# A minibinder interface with an archaeal antibiotic biosynthesis monooxygenase

The target is an antibiotic biosynthesis monooxygenase from Archaea.

Target sequence: MINVGLYYRVKKGHEEDFEKAFQGVINFLKTFPGFIDAKLYRRVDDPQEYLIYSEWDSLDAFRRFISSREYKDTTEYGKSILEGMPKHKVLQEINT

Starting binder sequence: SVEELRERARELLKRVVDLAVKANNPAAAVFIHQILSMAIRGIAQAPISEEEKKRYFRKMLKFLEQMYEFWKKEAEEEAKKEAEEKKNN

The two are predicted to dock like this:
């Protein structure tokens, strides 16, 4: 099981619409293979900054996606409308 | 065909993303684009039958139509705000 964190900065006044978009997309994705879950976090001392923490079946599934043409297209689009890319980190749960 | 449904989903996704940008919410546009592009590729590459792929793509298209209507309204509201600001200037 692989966890991926994505950071987004949302324009002031548009936070609620971003949250609605998150909820709708995640509810839809739960019906798909390979997707497990995702949670949305808002930074307490900077409420325009959000973290999406997602769970995936394997690192291979995530890595195949980020090397795809679709991911490259979204990356170029993001650069055109944001000052920087949303950052991501690939994480592994520590079994305890 | 599966490829026709896949292309329809990609095109409608682009329209939804463009509307989110017009609604002045580029963070939502990027999130939607990244996540649903991944989902579209995941359906196409999944080890499932063509009939199941078609079923998932039809679900995707239905969901994207709902998102399109939502973001269309948001973009219209943003345009109204911009027009009112210009009128006051």

All structures and binding outcomes described here are computed predictions, and none has been measured in an experiment.

## The central helix and the loop before it

The first candidate combines N24->G and Q34->M. The binder's loop residue N24 hydrogen-bonds to target K11 and H14, while Q34, on the central helix, bonds to target Y8 and rests against T74. Predicted binding is essentially unchanged, and the starting design is retained. Glycine only grazes the old partners, whereas methionine lies against target L6, F65, Y71 and T74. The added nonpolar contact may offset the lost hydrogen bonds.

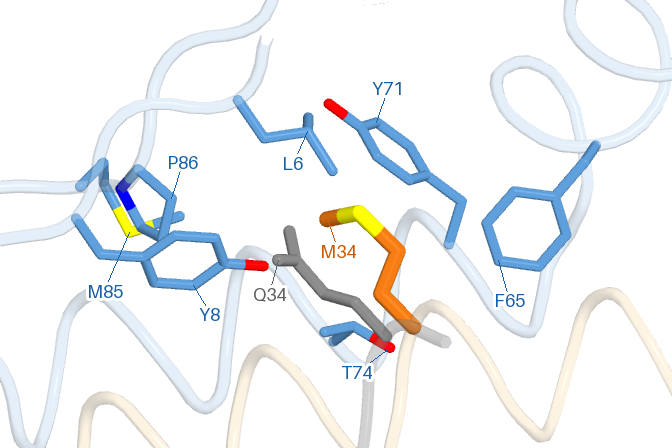
Q34->M is shown with the old side chain in gray, the new one in orange, and target residues including L6, Y8, F65, Y71 and T74 in blue. Here and below, any dashes link polar atoms that lie close in one sampled model; the discussion ignores those that don't recur across predictions.

Next come V30->F and R41->A, both on the central helix. V30 touches target I81 and L82, and R41 forms a salt bridge with target E70. The pair is predicted to bind far better and is carried forward. F30 reaches target Y8 and M85, A41 fits against F65 and E70, and binder R10 gains a salt bridge to target D73. The ring may fill a hollow that valine cannot, and removing R41 may make room for R10, but neither substitution is tested alone.

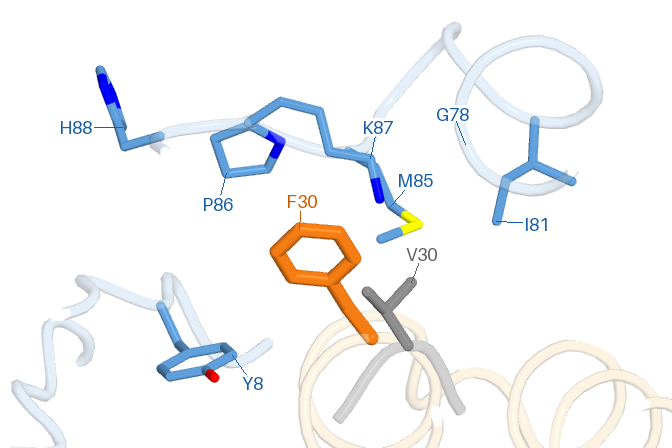
V30->F is shown among target residues including Y8, G78, I81, M85 and P86.

H33->K replaces a central-helix histidine lying against target D73, T74 and Y77. This candidate comes out behind in the prediction and is dropped. Lysine keeps the same neighbors but forms no salt bridge with D73, suggesting that a flat ring suits this surface better than a flexible, charged chain.

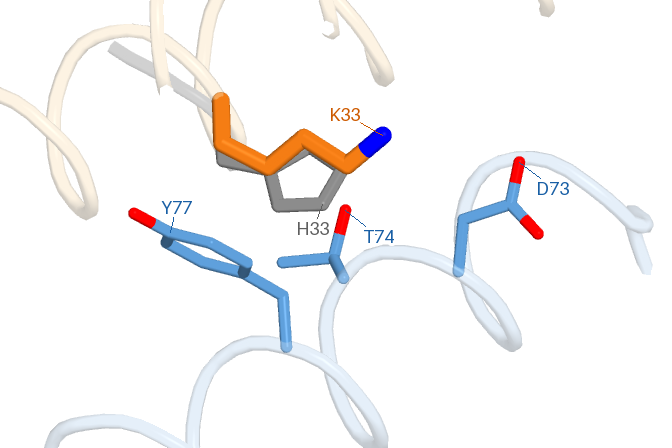
H33->K is shown beside target D73, T74 and Y77.

Further along the helix, I35->M changes a residue that contacts target L29 and W56. The substitution is predicted to improve binding and joins the best design so far. Methionine keeps both partners and also reaches target F35. Its longer, unbranched chain probably adapts more easily to this hydrophobic patch.

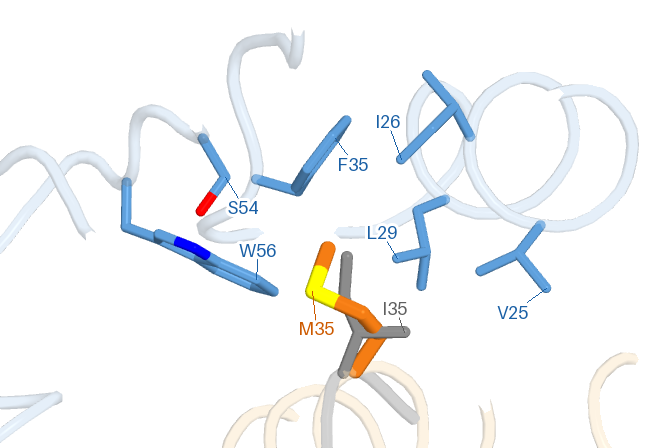
I35->M is shown with nearby target residues, including L29, F35 and W56.

In the binder's loop, N25->L replaces an asparagine that rests on target H14 and hydrogen-bonds to its backbone. Predicted binding is reduced, so N25 stays. Leucine touches target H14 and D17, but its side chain cannot form a hydrogen bond, which is a likely source of the penalty.

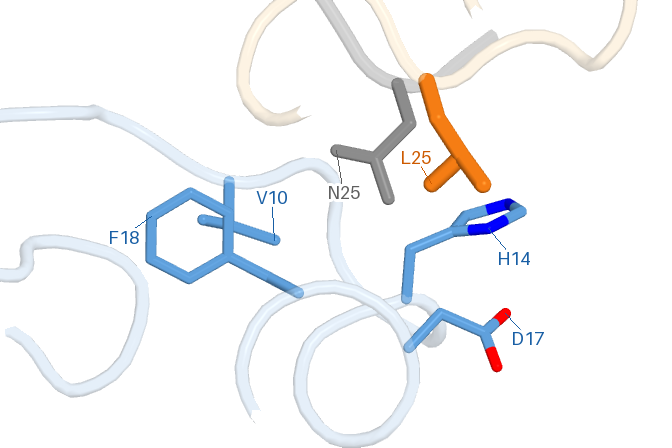
N25->L is shown near target V10, H14, D17 and F18.

## The flanking helices and the rim of the site

R10->S shortens a first-helix arginine that lies along target R69 and E70 and forms a salt bridge with D73. The candidate is predicted to bind far worse and is set aside. Serine only brushes E70. Arginine's reach and its pairing with the acidic surface appear to outweigh any repulsion from target R69.

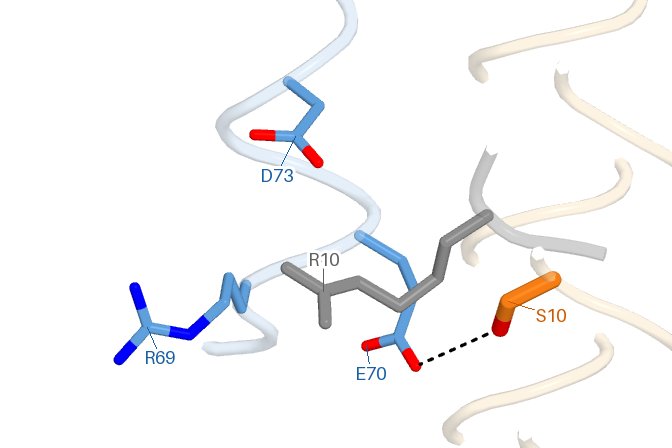
R10->S is shown opposite target R69, E70 and D73.

On the third helix, M60->V alters a contact with target F28 and F32. Predicted binding stays about level, and M60 is retained. Valine still touches both rings, so a smaller nonpolar side chain seems sufficient here.

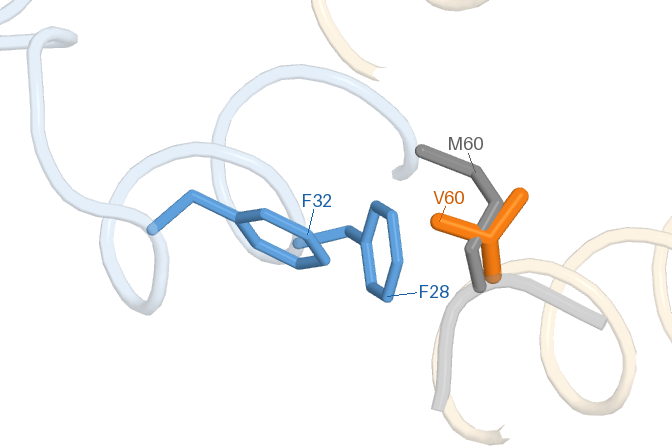
M60->V is shown with target F28 and F32.

V17->Y enlarges a first-helix residue that sits against target Y77. It comes out about even in the prediction and is not adopted. The new tyrosine contacts target Y77 and I81 and hydrogen-bonds to the backbone of Y77. However, binder D18 and V21 lose their own contacts with Y77, so gains and losses may cancel.

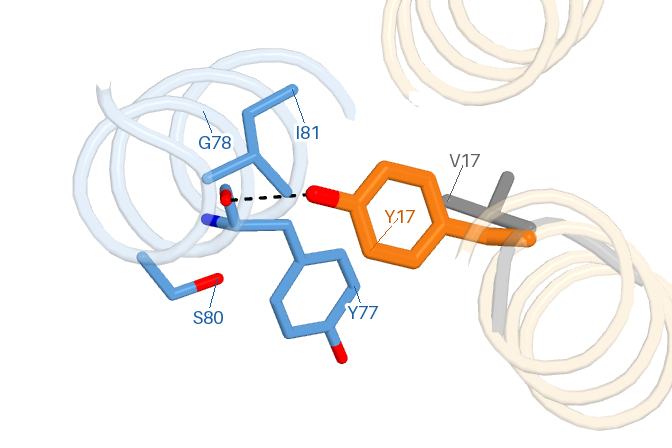
V17->Y is shown alongside target Y77, G78, S80 and I81.

At the start of the central helix, P26->L replaces a proline touching target K11. This is predicted to impair binding greatly, and proline stays. Leucine contacts target L82 instead, while binder V21 loses touch with target I81. These shifts hardly explain so large an effect. Proline's rigid backbone may help to start the helix and position the adjoining loop.

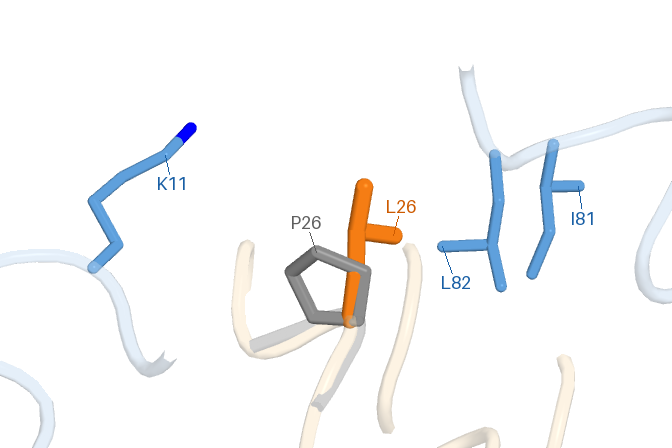
P26->L is shown near target K11, I81 and L82.

R10->Y puts an aromatic ring in place of the arginine that contacts target R69 and E70 and pairs with D73. The candidate is predicted to bind worse and is discarded. Tyrosine rests on E70 and D73 and hydrogen-bonds to D73, while binder E3 loses its salt bridge to R69. A neutral hydroxyl is probably an incomplete replacement for a positive charge here.

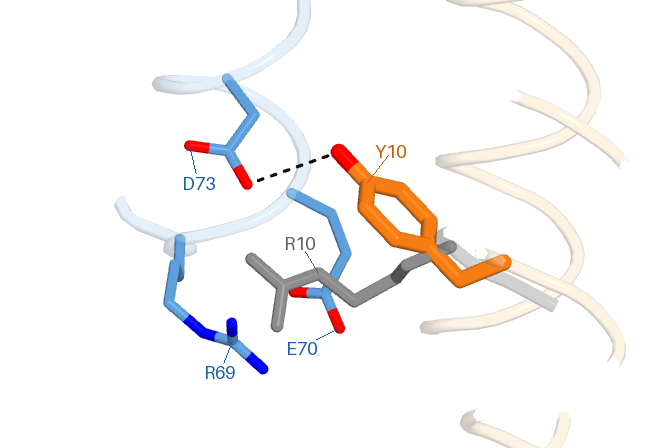
R10->Y is shown with target R69, E70 and D73.

The next candidate joins R6->V on the first helix with L36->Y on the central one. R6 lies against target R69 and forms a salt bridge with E70, and L36 contacts target F28 and L29. Predicted binding is sharply reduced, and neither is kept. V6 has no lasting contact with the target, and Y36 retains only F28. Either the lost charge pair or a poorly fitting ring could be responsible.

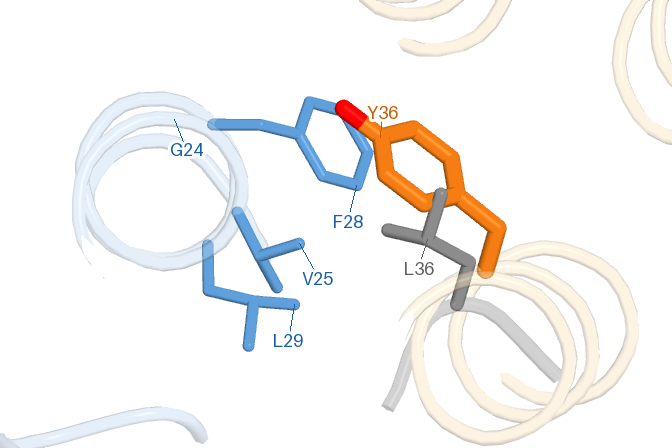
L36->Y is shown beside target G24, V25, F28 and L29.

N25->H is then paired with H33->K. N25 bonds to the backbone of target H14, and H33 lies against target D73, T74 and Y77. The pair comes out far behind in the prediction and is dropped. H25 trades the backbone bond for one to target D17, while K33 keeps the old neighbors. Since H33->K was unfavorable alone, as was leucine at position 25, both changes may contribute.

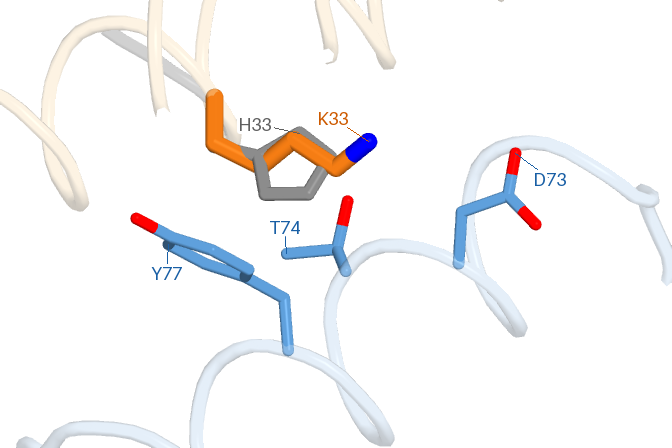
H33->K is shown against target D73, T74 and Y77.

N24->G now appears alone, removing a side chain that touches and hydrogen-bonds to target K11 in the best design so far. Predicted binding is about the same, and N24 remains. Glycine makes only glancing contact with target K11 and H14. The lost bond may be worth little because water can satisfy the same polar groups.

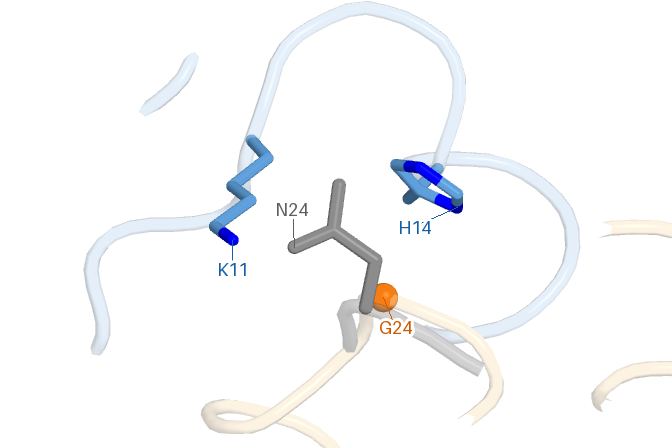
N24->G is shown next to target K11 and H14.

## Nonpolar surfaces and their polar neighbors

N25->D and F63->V alter both the loop's hydrogen bond to the backbone of target H14 and a third-helix ring covering target G24, V25 and F28. Together they are predicted to diminish binding greatly, and both are rejected. The modeled complex has no reliable arrangement, so new contacts cannot be assigned. Aspartate might be repelled by target D17, and valine might leave a gap, but both explanations are conjecture.

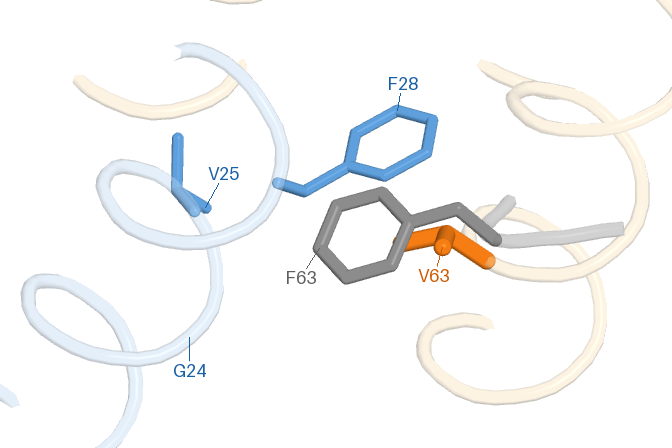
F63->V is shown with target G24, V25 and F28.

V17->A trims the first-helix valine resting on target Y77. It is predicted to boost binding and becomes part of the best design so far. Alanine still touches Y77 and hydrogen-bonds to it through its own backbone, while binder H33 gains a bond to target T74. A small side chain may let Y77 settle closer. Yet tyrosine was tolerated here and also gained hydrogen bonds, so the contacts explain the advantage only in part.

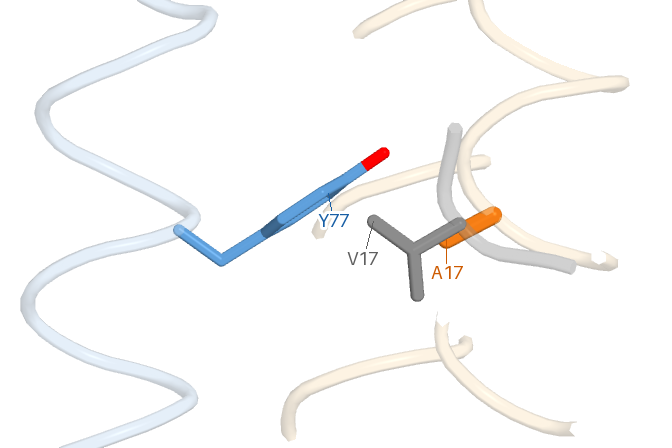
V17->A is shown beside target Y77.

On the central helix, F31->L is combined with A41->N. F31 sits among target Y8, A21, F22, V25 and I52, and A41 touches target F65 and E70. The combination is predicted to impair binding and is not kept. L31 gains target F18 but loses V25, and N41 adds hydrogen bonds to target S68 and E70. Leucine may fill the pocket less well, or asparagine may pay a price for shedding water, but the effects cannot be separated.

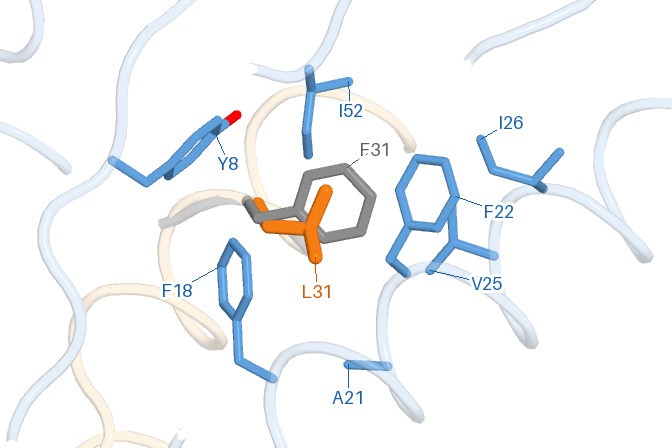
F31->L is shown among target residues including Y8, F18, F22, V25 and I52.

R10->Y returns in the design carrying A17, where the arginine lies against target R69 and forms salt bridges with both E70 and D73. Predicted binding is again reduced, so R10 stays. This time tyrosine merely skims target E70, D73 and T74, consistent with a preference for positive charge at this position.

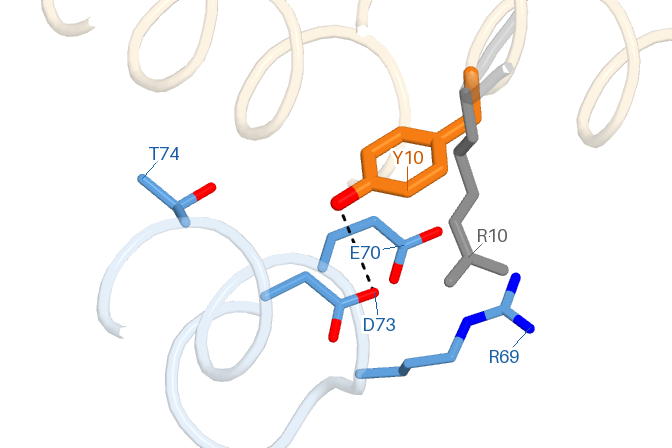
R10->Y is shown near target R69, E70, D73 and T74.

R10->G removes that same side chain from its place beside target R69, E70 and D73. The candidate is predicted to bind far worse and is set aside. Glycine makes no persistent target contact and may also loosen the helix. Serine was also very costly, which points to lost reach and charge as the shared cause.

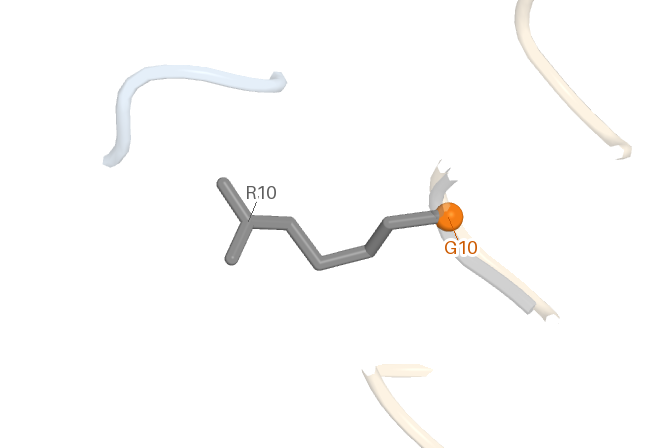
R10->G is shown with the old binder laid onto the new pose and no target residue near enough to draw.

P26->V and F63->L change the proline touching target K11 and the ring lying over target G24, V25 and F28. This candidate comes out behind in the prediction, and neither substitution is adopted. V26 contacts target I81 and L82 in place of K11, and L63 keeps only F28. Lost rigidity and reduced hydrophobic coverage are both plausible causes.

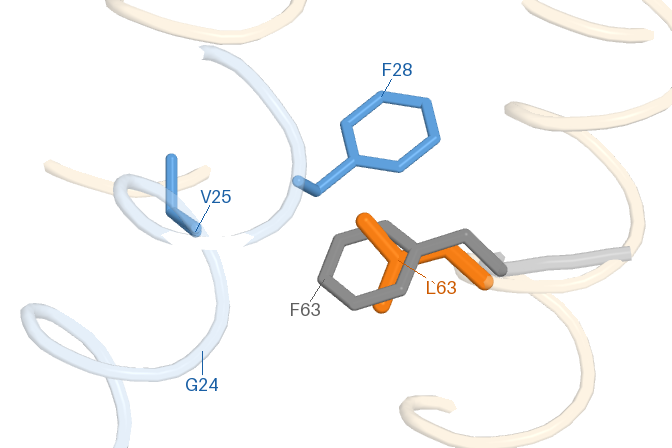
F63->L is shown alongside target G24, V25 and F28.

## The interface as a whole

The best design overall carries V17->A, V30->F, I35->M and R41->A. It is predicted to bind far better than the starting design, and its interface is modeled with confidence.

Final binder sequence: SVEELRERARELLKRVADLAVKANNPAAAFFIHQMLSMAIAGIAQAPISEEEKKRYFRKMLKFLEQMYEFWKKEAEEEAKKEAEEKKNN

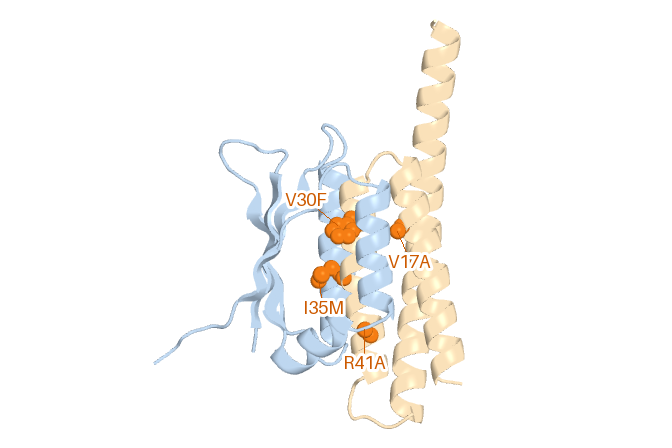
The whole final complex is shown with the target in pale blue, the binder in pale orange, and the side chains that differ from the start as orange spheres.

The predictions favor a central helix with large hydrophobic side chains: F30 against target Y8 and M85, F31 among target F22, V25 and I52, and a flexible M35 against target L29 and W56. Binder L36, M38 and a small A41 extend this surface, while M60 and F63 cover target F28 from the third helix. Methionine at 35 is supported by a single substitution, and position 60 tolerates valine. The evidence for positions 30, 31, 36, 41 and 63 comes only from paired changes, and M38 is untested.

Around this core, the predictions favor a long, positive side chain at binder position 10, facing target E70 and D73, with R6 possibly helping nearby. They also favor alanine at 17 beside target Y77, asparagine at 25 to bond with the backbone of target H14, proline at 26, and histidine over lysine at 33. Position 24 can do without its side chain.

The changes to avoid, according to the predictions, are removing the charge at binder position 10, replacing N25 or P26 and, less certainly, shrinking the rings at 31 and 63 or enlarging L36. An added hydrogen bond is no assurance of better predicted binding when it comes at the expense of a salt bridge or close nonpolar fit.